User: What chemical problem does this site on a SAM-dependent methyltransferase from Actinomycetes pose for an antibody Fv?

Advisor: It mixes greasy and aromatic side chains with acidic and polar ones, so a binder has to cover the former without stranding the latter away from water. Nothing here is measured: every structure and outcome is a computed prediction.

User: This is the target: MVRPGGLVVAATINRFAGLHDTMRSGAYFEPANRLATSACVADGILRPASEQNLFTTAYFHLPAEVPVEFAAAGLEPRGQYGLEGAAWLLGVEERLDDPEQRALVLAALRAAESEPSLLGVSGHLLTSGTR

And this is the starting Fv: VH: EVKLEESGGGLVQPGGSMKLSCVASRFTFSDYWMNWVRQSPEKGLEWVAQIEDEEFDYATHYAESVKGRFTISRDDSKSSVYLQMNNLRAEDTGIYYCTGNAFENWGQGTLVTVSA VL: DIVMTQAAPSVPVTPGESVSISCRSSKSFPPFGFFKQVYWFLQRPGQSPQLLIYRISDRLSGVPDRFSGSGSGTAFTLRISRVEAEDVGVYYCMQSLITPYTFGAGTKLELK

The predicted pose of the binder on its target:
């Protein structure tokens, strides 16, 4: 039940999240993972080869695709926010144990969360819109 | 249901050769990647080799301990996967299982004993 | 190689109790679903391994709902609620993210 002017938020996985994650983990250097990741970068559809008979596809969005889908669904797009920003790639996990360092990391993430040039580097993207 | 049946195991001397077979039934074998996994009391469960399907040009992968000595192959027309084992060593002794790419179906295994 | 460590070689349990079996990986697993390639198997005496859980937490069709998997990063857990006599055997975790695929050493579930 959403009133006129009500907020709608969608969470999506960014197109390049699989590439970045597999490069970080080393999984990219396994041929099947590289093939699946590369195909996903090209068309947004992920098809893990090693689990064909237990698993189906998922779609990874470019940031610009999501406002278009909002508009097609009759929603007015308002903003986009990167949940992880670049931090999940920069190895700051140990700093999150210290409350002061955690606050500094979160402040940096907030400062960059709506920067258009960084939206796609985040693993997850939030897109907001109104009816 | 999917059924996998390994065969070809037995007693072999060190340095010898042996070929294992695994026959699959009741599914579209050509769409599956296939693995060999072995089990021994000393090493437990150990992945040995994998062969991919035609879409991936039947690419093969091997555990370092068997690379250069073992060759995995398949014949989709016979729904079969094979493991050619050369220059066998005592540490290759174990029960050899074939299994699919999601590890949801396992055969009963075939015993390979490498002993003088 | 990714090392999968099951620190407990055995866990004693009384039928009807719940138990947890732990597995740790030497490498962090990605948070996205297609790369959650951690598996749990049960091997009963004289039998082949049988798959229980895939992708950390997904139960294979036909596996009782008293089995559940969880975990993220490097720490993974198989939980068995209301243990039954048929649940005895050795439980293995495995990863298939990066070759060589690797198994834990196993945790034997024993009735007291």
């Amino acid at each position: 039940m959403v009133r006129p002017g009500g907020l709608v938020v969608a969470a999506t996985i960014n197109r390049f999240a699989g590439l970045h994650d597999t490069m970080r983990s080393g999984a990219y250097f396994e041929p099947a993972n590289r093939l699946a990741t590369s195909a996903c970068v090209a068309d947004g559809i992920l098809r893990p080869a090693s689990e064909q008979n237990l698993f189906t596809t998922a779609y990874f969005h470019l940031p610009a695709e999501v406002p278009v889908e909002f508009a097609a669904a009759g929603l007015e797009p308002r903003g986009q926010y990167g949940l992880e920003g670049a931090a999940w790639l920069l190895g700051v996990e140990e700093r999150l144990d210290d409350p002061e360092q955690r606050a500094l990391v979160l402040a940096a993430l907030r400062a960059a969360e709506s920067e258009p040039s960084l939206l796609g580097v985040s693993g997850h993207l939030l897109t907001s819109g109104t009816r | 249901e999917v059924k996998l049946e390994e065969s070809g195991g037995g007693l072999v001397q060190p340095g010898g050769s042996m070929k294992l077979s695994c026959v699959a039934s009741r599914f579209t074998f050509s769409d599956y990647w296939m693995n060999w996994v072995r089990q021994s009391p000393e090493k437990g469960l150990e992945w040995v080799a994998q062969i991919e399907d035609e879409e991936f040009d039947y690419a093969t992968h091997y555990a370092e301990s068997v690379k250069g000595r073992f060759t995995i192959s398949r014949d989709d027309s016979k729904s079969s996967v094979y493991l050619q084992m050369n220059n066998l060593r005592a540490e290759d002794t174990g029960i050899y299982y074939c299994t699919g790419n999601a590890f949801e179906n396992w055969g009963q295994g075939t015993l390979v004993t490498v002993s003088a | 190689d990714i090392v999968m460590t099951q620190a407990a070689p055995s866990v004693p349990v009384t039928p009807g109790e719940s138990v947890s079996i732990s597995c740790r990986s030497s490498k962090s697993f990605p948070p996205f679903g297609f790369f959650k390639q951690v598996y749990w198997f049960l091997q009963r005496p004289g039998q082949s391994p049988q798959l229980l859980i895939y992708r950390i937490s997904d139960r294979l069709s036909g596996v009782p709902d008293r089995f559940s998997g969880s975990g993220s990063g490097t720490a993974f857990t198989l939980r068995i609620s209301r243990v039954e006599a048929e649940d005895v055997g050795v439980y293995y975790c495995m990863q298939s993210l990066i070759t060589p695929y690797t198994f834990g050493a196993g945790t034997k579930l024993e009735l007291k």

How are residues labelled?

Advisor: Numbering is sequential along each chain, not by an antibody scheme. Binder residues carry VH or VL, and all others belong to the target. Each candidate is compared with the reference, the best design so far.

User: What happens with VL F32T and VL T99Y?

Advisor: The predicted effect is negative. The mutations remove a ring from CDR-L1 and add one to CDR-L3, but neither this candidate nor the start docks reliably, so contacts cannot explain it. The start remains the reference.

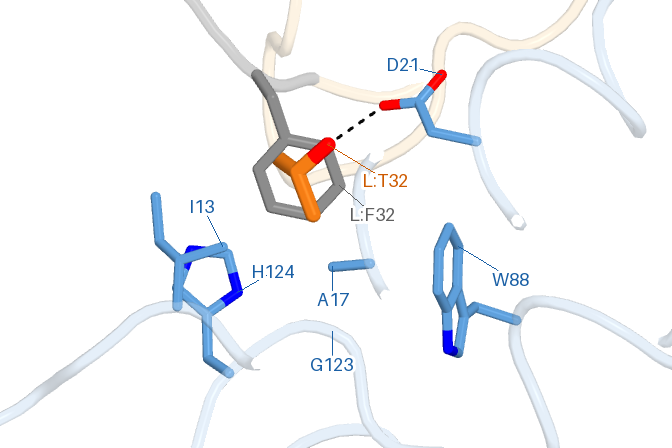
VL F32T beside Ile13, Ala17 and Trp88, with the old side chain gray, the new one orange and target residues blue. The close-ups each come from a single predicted structure, whose polar contacts are dashed; the text goes by what most predictions agree on, which may be fewer bonds.

User: What about VH D31E, VH F56L and VL P31Y?

Advisor: This is a far better predicted binder, and it becomes the reference. A credible pose now appears. In CDR-L1, VL Tyr31 hydrogen-bonds to Glu84, rests against Glu84 and Trp88, and makes a backbone hydrogen bond to Asp21. VH Leu56 in CDR-H2 meets Ala32 and Leu35, while VH Glu31 in CDR-H1 only grazes Glu51. Tyrosine's ring and hydroxyl suit such mixed surroundings, though the three mutations share the credit.

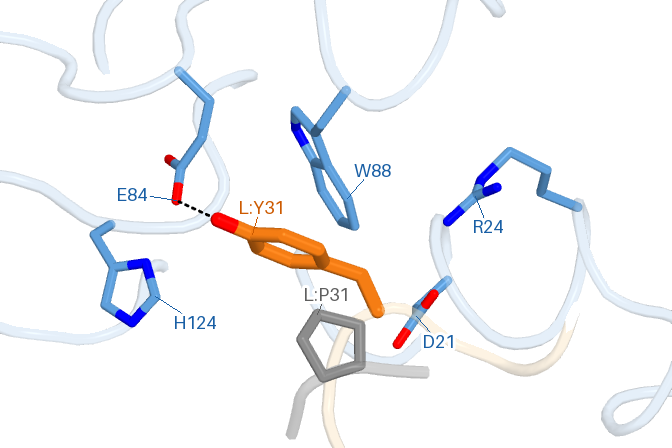
VL P31Y with Asp21, Glu84 and Trp88.

User: And VL Y31R with VL I98T?

Advisor: The pair gives a poorer predicted binder and is dropped. VL Arg31 keeps the backbone bond to Asp21 but lets go of Glu84 and Trp88. In CDR-L3, VL Thr98 retains the isoleucine's contact with Glu30 and adds Ala27. VL Phe34 also leaves Ile13, Leu46 and Phe60, so disturbed CDR-L1 packing is a plausible cause.

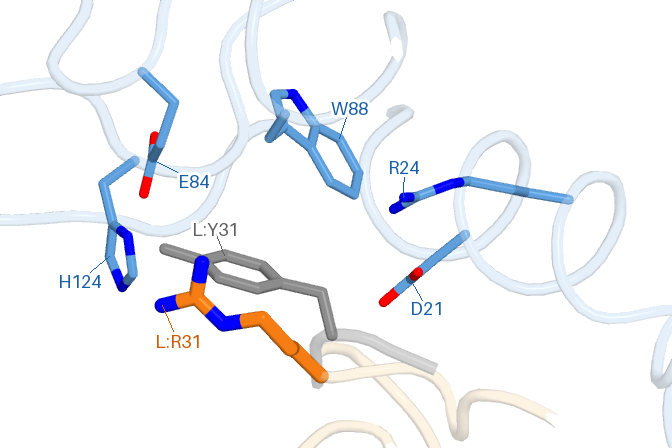
VL Y31R with Asp21, Glu84 and Trp88.

User: How do VL F35W and VL D58N fare?

Advisor: Their predicted effect is positive, and both enter the reference. VL Phe35 in CDR-L1 touches Thr22 and Leu46; tryptophan keeps these and reaches Gly18 and Phe60 too. Its broader ring probably fills the space beside the small glycine. VL position 58, in CDR-L2, has no lasting target contact either way, but removing its charge could still contribute.

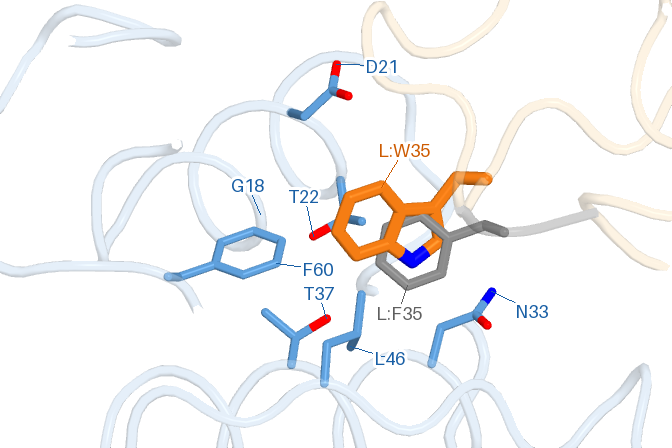
VL F35W with Gly18, Thr22, Leu46 and Phe60.

User: What does VL P30N do?

Advisor: Predicted binding is essentially unchanged, so the reference keeps proline. That CDR-L1 proline leans on Ser25, whereas asparagine hydrogen-bonds to it and touches Asp21. Meanwhile VH Tyr32 loses its hydrogen bond to Asn53 and VL Trp35 parts from Phe60, so gains and losses may cancel.

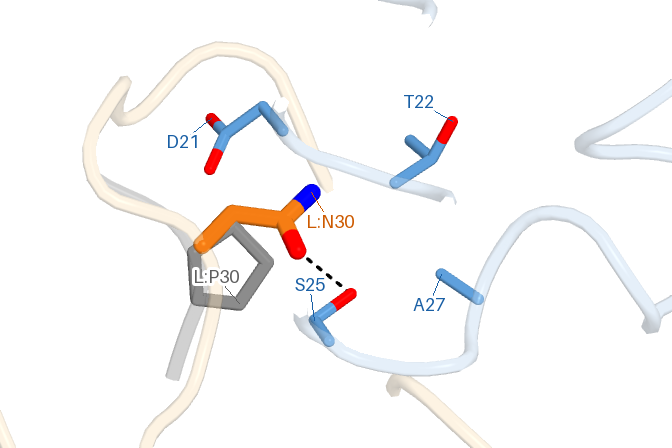
VL P30N with Asp21 and Ser25.

User: Suppose the mutations are VL Y31F, VL F32I and VL Y54L.

Advisor: The result is a much poorer predicted binder, and none is kept. Lacking the hydroxyl, VL Phe31 stays on Trp88 but loses Glu84. The original VL Phe32 nestles among Ile13, Ala17, Trp88, Gly123 and His124; isoleucine gives up Ile13, Gly123 and His124, and touches Asp21 and Phe60 instead. At framework position VL 54, leucine contacts the target's Leu54 just as tyrosine does. The CDR-L1 losses look the likelier cause, though nothing here separates them.

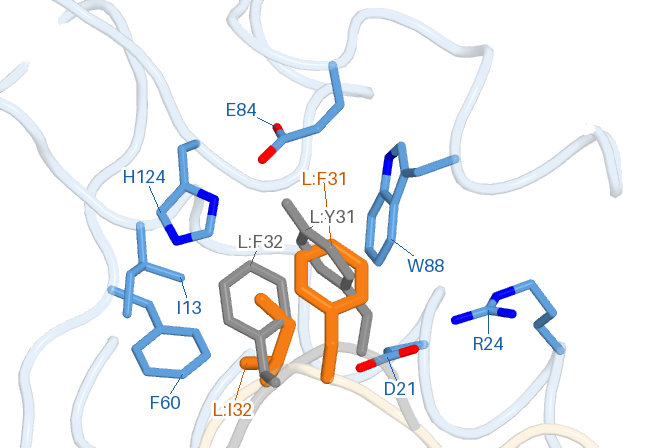
VL Y31F and VL F32I with Ile13, Glu84, Trp88 and His124.

User: What about VL Y31R alone?

Advisor: Its predicted effect is negative, and tyrosine stays. Arginine keeps the backbone bond to Asp21 and forms a salt bridge with Glu84, but loses Trp88. The VH Tyr32 bond to Asn53 and the VL Trp35 contact with Phe60 go too. Pairing charges is apparently no substitute for a ring that engages Glu84 and Trp88 together.

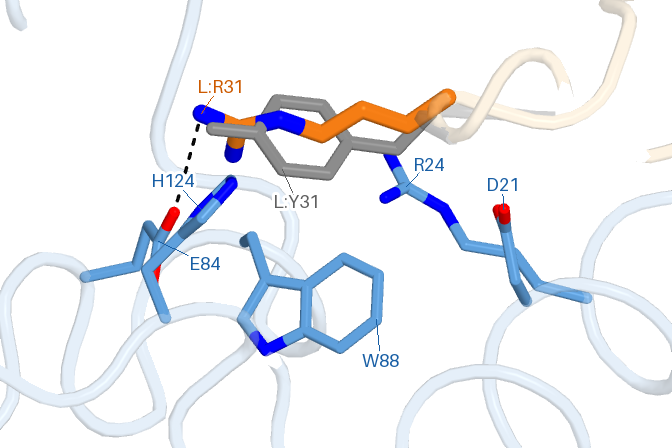
VL Y31R with Asp21, Arg24, Glu84 and Trp88.

User: How does a candidate with VL P30R, VL F32I and VL Y54E compare?

Advisor: The predicted effect is strongly negative, so the reference stands. VL Arg30 trades the Ser25 contact for a salt bridge with Glu93, but sits near the similarly charged Arg24. VL Ile32 loses Ile13, His124 and the backbone bond to Asp21, and VL Tyr31 loses its hydrogen bonds to Asp21 and Glu84. VL Glu54 bonds to Asn53 instead of covering Leu54. The new polar pairings seem not to repay the loosened hold of CDR-L1.

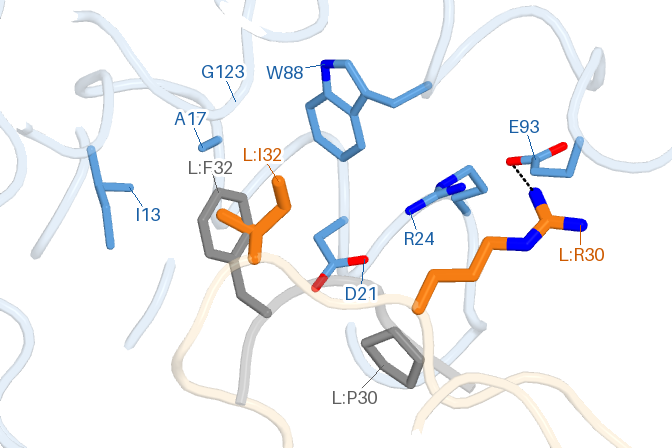
VL P30R and VL F32I with Asp21, Arg24, Trp88 and Glu93.

User: And VL F32I by itself?

Advisor: It makes a poorer predicted binder and is not carried forward. Isoleucine preserves most of the phenylalanine's contacts, including the backbone bond to Asp21, but misses His124. VL Trp35 also slips off Gly18 and Phe60. A flat ring probably fits this pocket better than a shorter, branched side chain, so hydrophobicity alone seems insufficient.

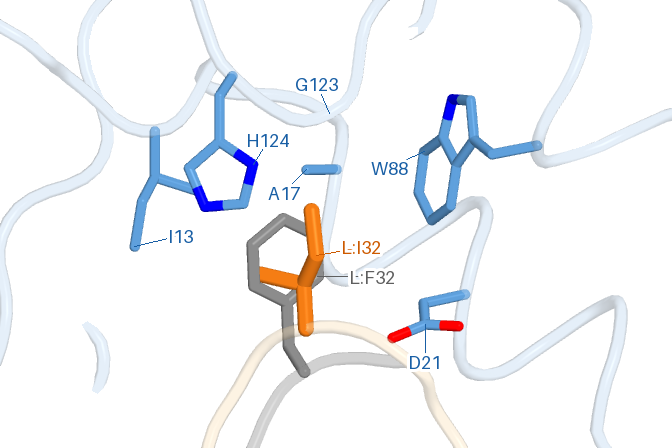
VL F32I with Ile13, Ala17, Trp88, Gly123 and His124.

User: What comes of VH W33I with VL W35M?

Advisor: A large negative effect is predicted, and both tryptophans stay. VH Trp33 in CDR-H1 lies against Ala32, while isoleucine finds no stable partner. VL Met35 holds Thr22 and picks up Asn33 but abandons Gly18, Leu46 and Phe60, and VL Phe34 loses Ile13 and Ala58. The smaller side chains probably leave surface uncovered, though the cost cannot be divided between them.

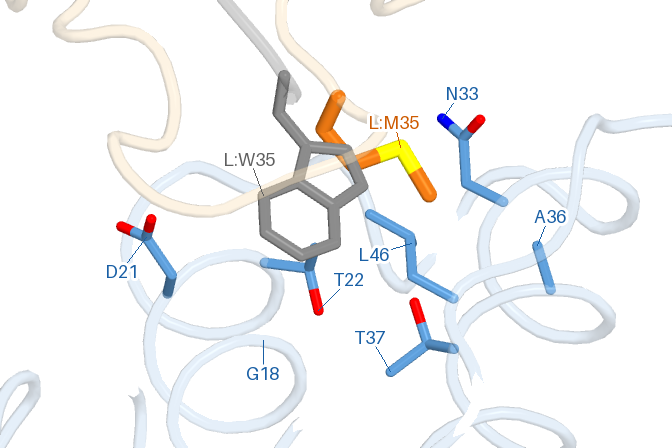
VL W35M with Gly18, Thr22, Asn33 and Leu46.

User: What does VL F34Y change?

Advisor: The predicted effect is about neutral, and the reference keeps phenylalanine. That CDR-L1 ring contacts Ile13, Leu46, Ala58 and Phe60. Tyrosine stays on Leu46 but shifts to Pro48 and Phe55, and hydrogen-bonds to the backbone of Ala49. VL Tyr31 loses Glu84 while CDR-H1 gains contacts, which suggests an alternative fit of similar quality.

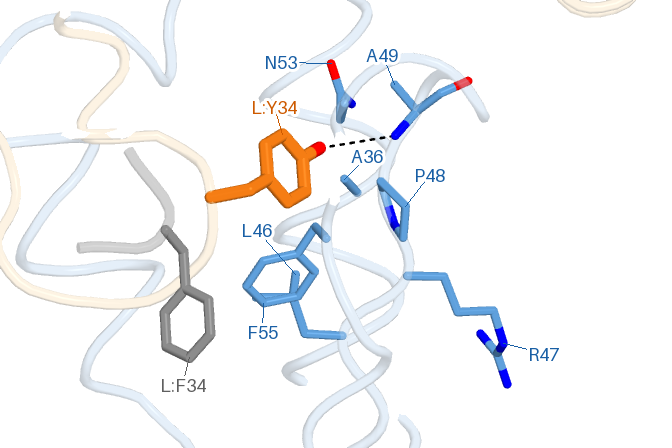
VL F34Y with Leu46, Pro48, Ala49 and Phe55.

User: What about VH E31D, VH Y32S and VL Y31R?

Advisor: This candidate is a poorer predicted binder and is set aside. Neither acid at VH position 31 holds the target steadily, and VH Ser32 lacks the tyrosine's hydrogen bond to Asn53. VL Arg31 keeps Asp21 and this time touches Trp88, but loses Glu84. Again arginine fills only part of tyrosine's role, though the VH mutations may contribute.

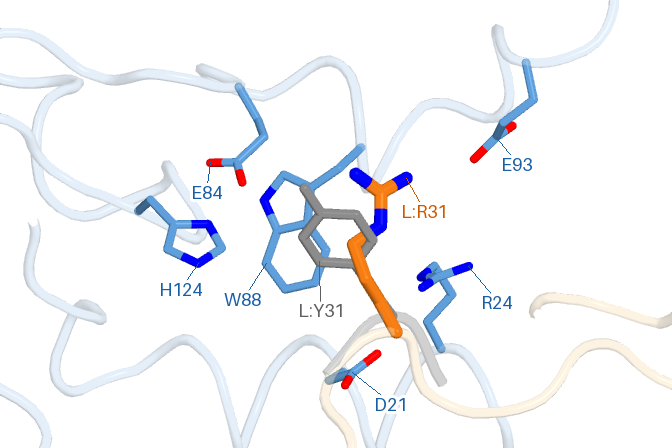
VL Y31R with Asp21, Glu84, Trp88 and Glu93.

User: And VH L56I, VL Y31D and VL F32K?

Advisor: Together they give a far poorer predicted binder, leaving the reference as it is. No reliable pose remains, so any explanation rests on the old contacts. VH Leu56 only brushes Ala32 and Leu35 in the reference. The likelier trouble is that VL Asp31 would face the acidic Asp21 and Glu84, while VL Lys32 would bring a charge into a largely nonpolar pocket.

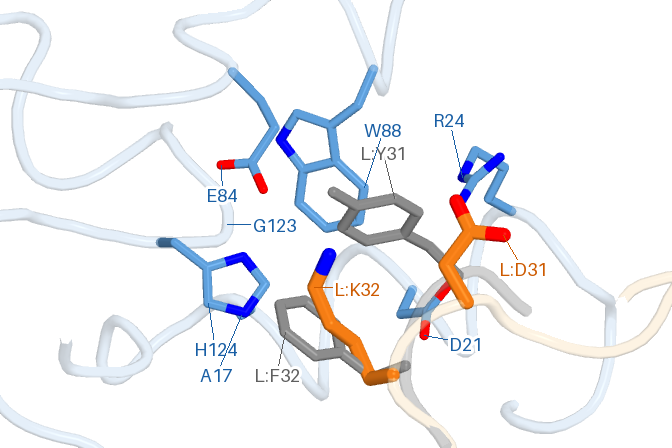
VL Y31D and VL F32K with Ala17, Asp21, Glu84 and Trp88.

User: How does VL K36Q fare?

Advisor: The predicted effect is positive, making this the new reference. Neither lysine nor glutamine at this CDR-L1 position keeps contact with the target. Elsewhere, VH Asn101 gains a backbone hydrogen bond to Gln52, and VH Tyr32 trades its Asn53 bond for contact with Gln52. However, VH Glu31 approaches the like-charged Glu51, and VL Ile98 leaves Ala27. The benefit is presumably indirect, and the contacts do not clearly explain it.

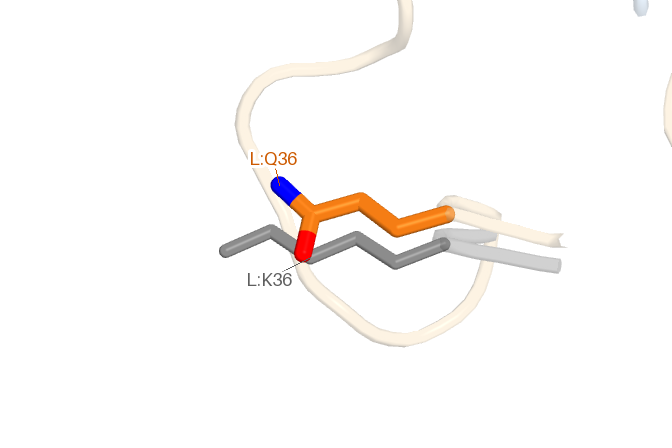
VL K36Q, with no target residue near enough to be drawn.

User: Which design is best overall?

Advisor: The one carrying VH D31E and F56L with VL P31Y, F35W, K36Q and D58N. It is a far better predicted binder than the start, and its interface is modelled with confidence.

Its sequence is: VH: EVKLEESGGGLVQPGGSMKLSCVASRFTFSEYWMNWVRQSPEKGLEWVAQIEDEELDYATHYAESVKGRFTISRDDSKSSVYLQMNNLRAEDTGIYYCTGNAFENWGQGTLVTVSA VL: DIVMTQAAPSVPVTPGESVSISCRSSKSFPYFGFWQQVYWFLQRPGQSPQLLIYRISNRLSGVPDRFSGSGSGTAFTLRISRVEAEDVGVYYCMQSLITPYTFGAGTKLELK

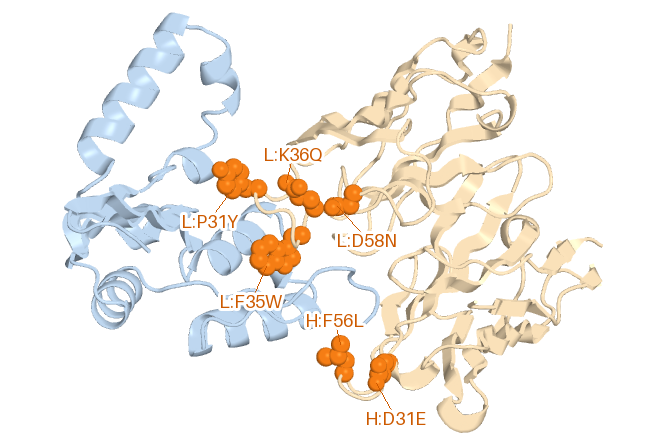
The whole final complex, with the target pale blue, the binder pale orange and side chains that differ from the start as orange spheres.

User: So what does this target want from a binder?

Advisor: The predictions favor an aromatic CDR-L1. VL position 31 does best with tyrosine, which spans Glu84 and Trp88, and VL position 32 with phenylalanine, in the pocket by Ile13, Trp88 and His124. Both use their backbones to bond with Asp21. VL position 34 accepts phenylalanine or tyrosine against Leu46, and VL position 35 appears to suit tryptophan across Gly18, Thr22, Leu46 and Phe60.

Around that core, VH Trp33 covers Ala32, Ala49 and Ser50, VH Asn101 bonds to Ser50 and Gln52, and VL Thr99 bonds to Glu30. VL position 30 tolerates proline or asparagine, and neutral glutamine is preferred to lysine at VL position 36. The predictions argue against replacing the central rings with smaller aliphatic or charged side chains, even where a salt bridge is on offer.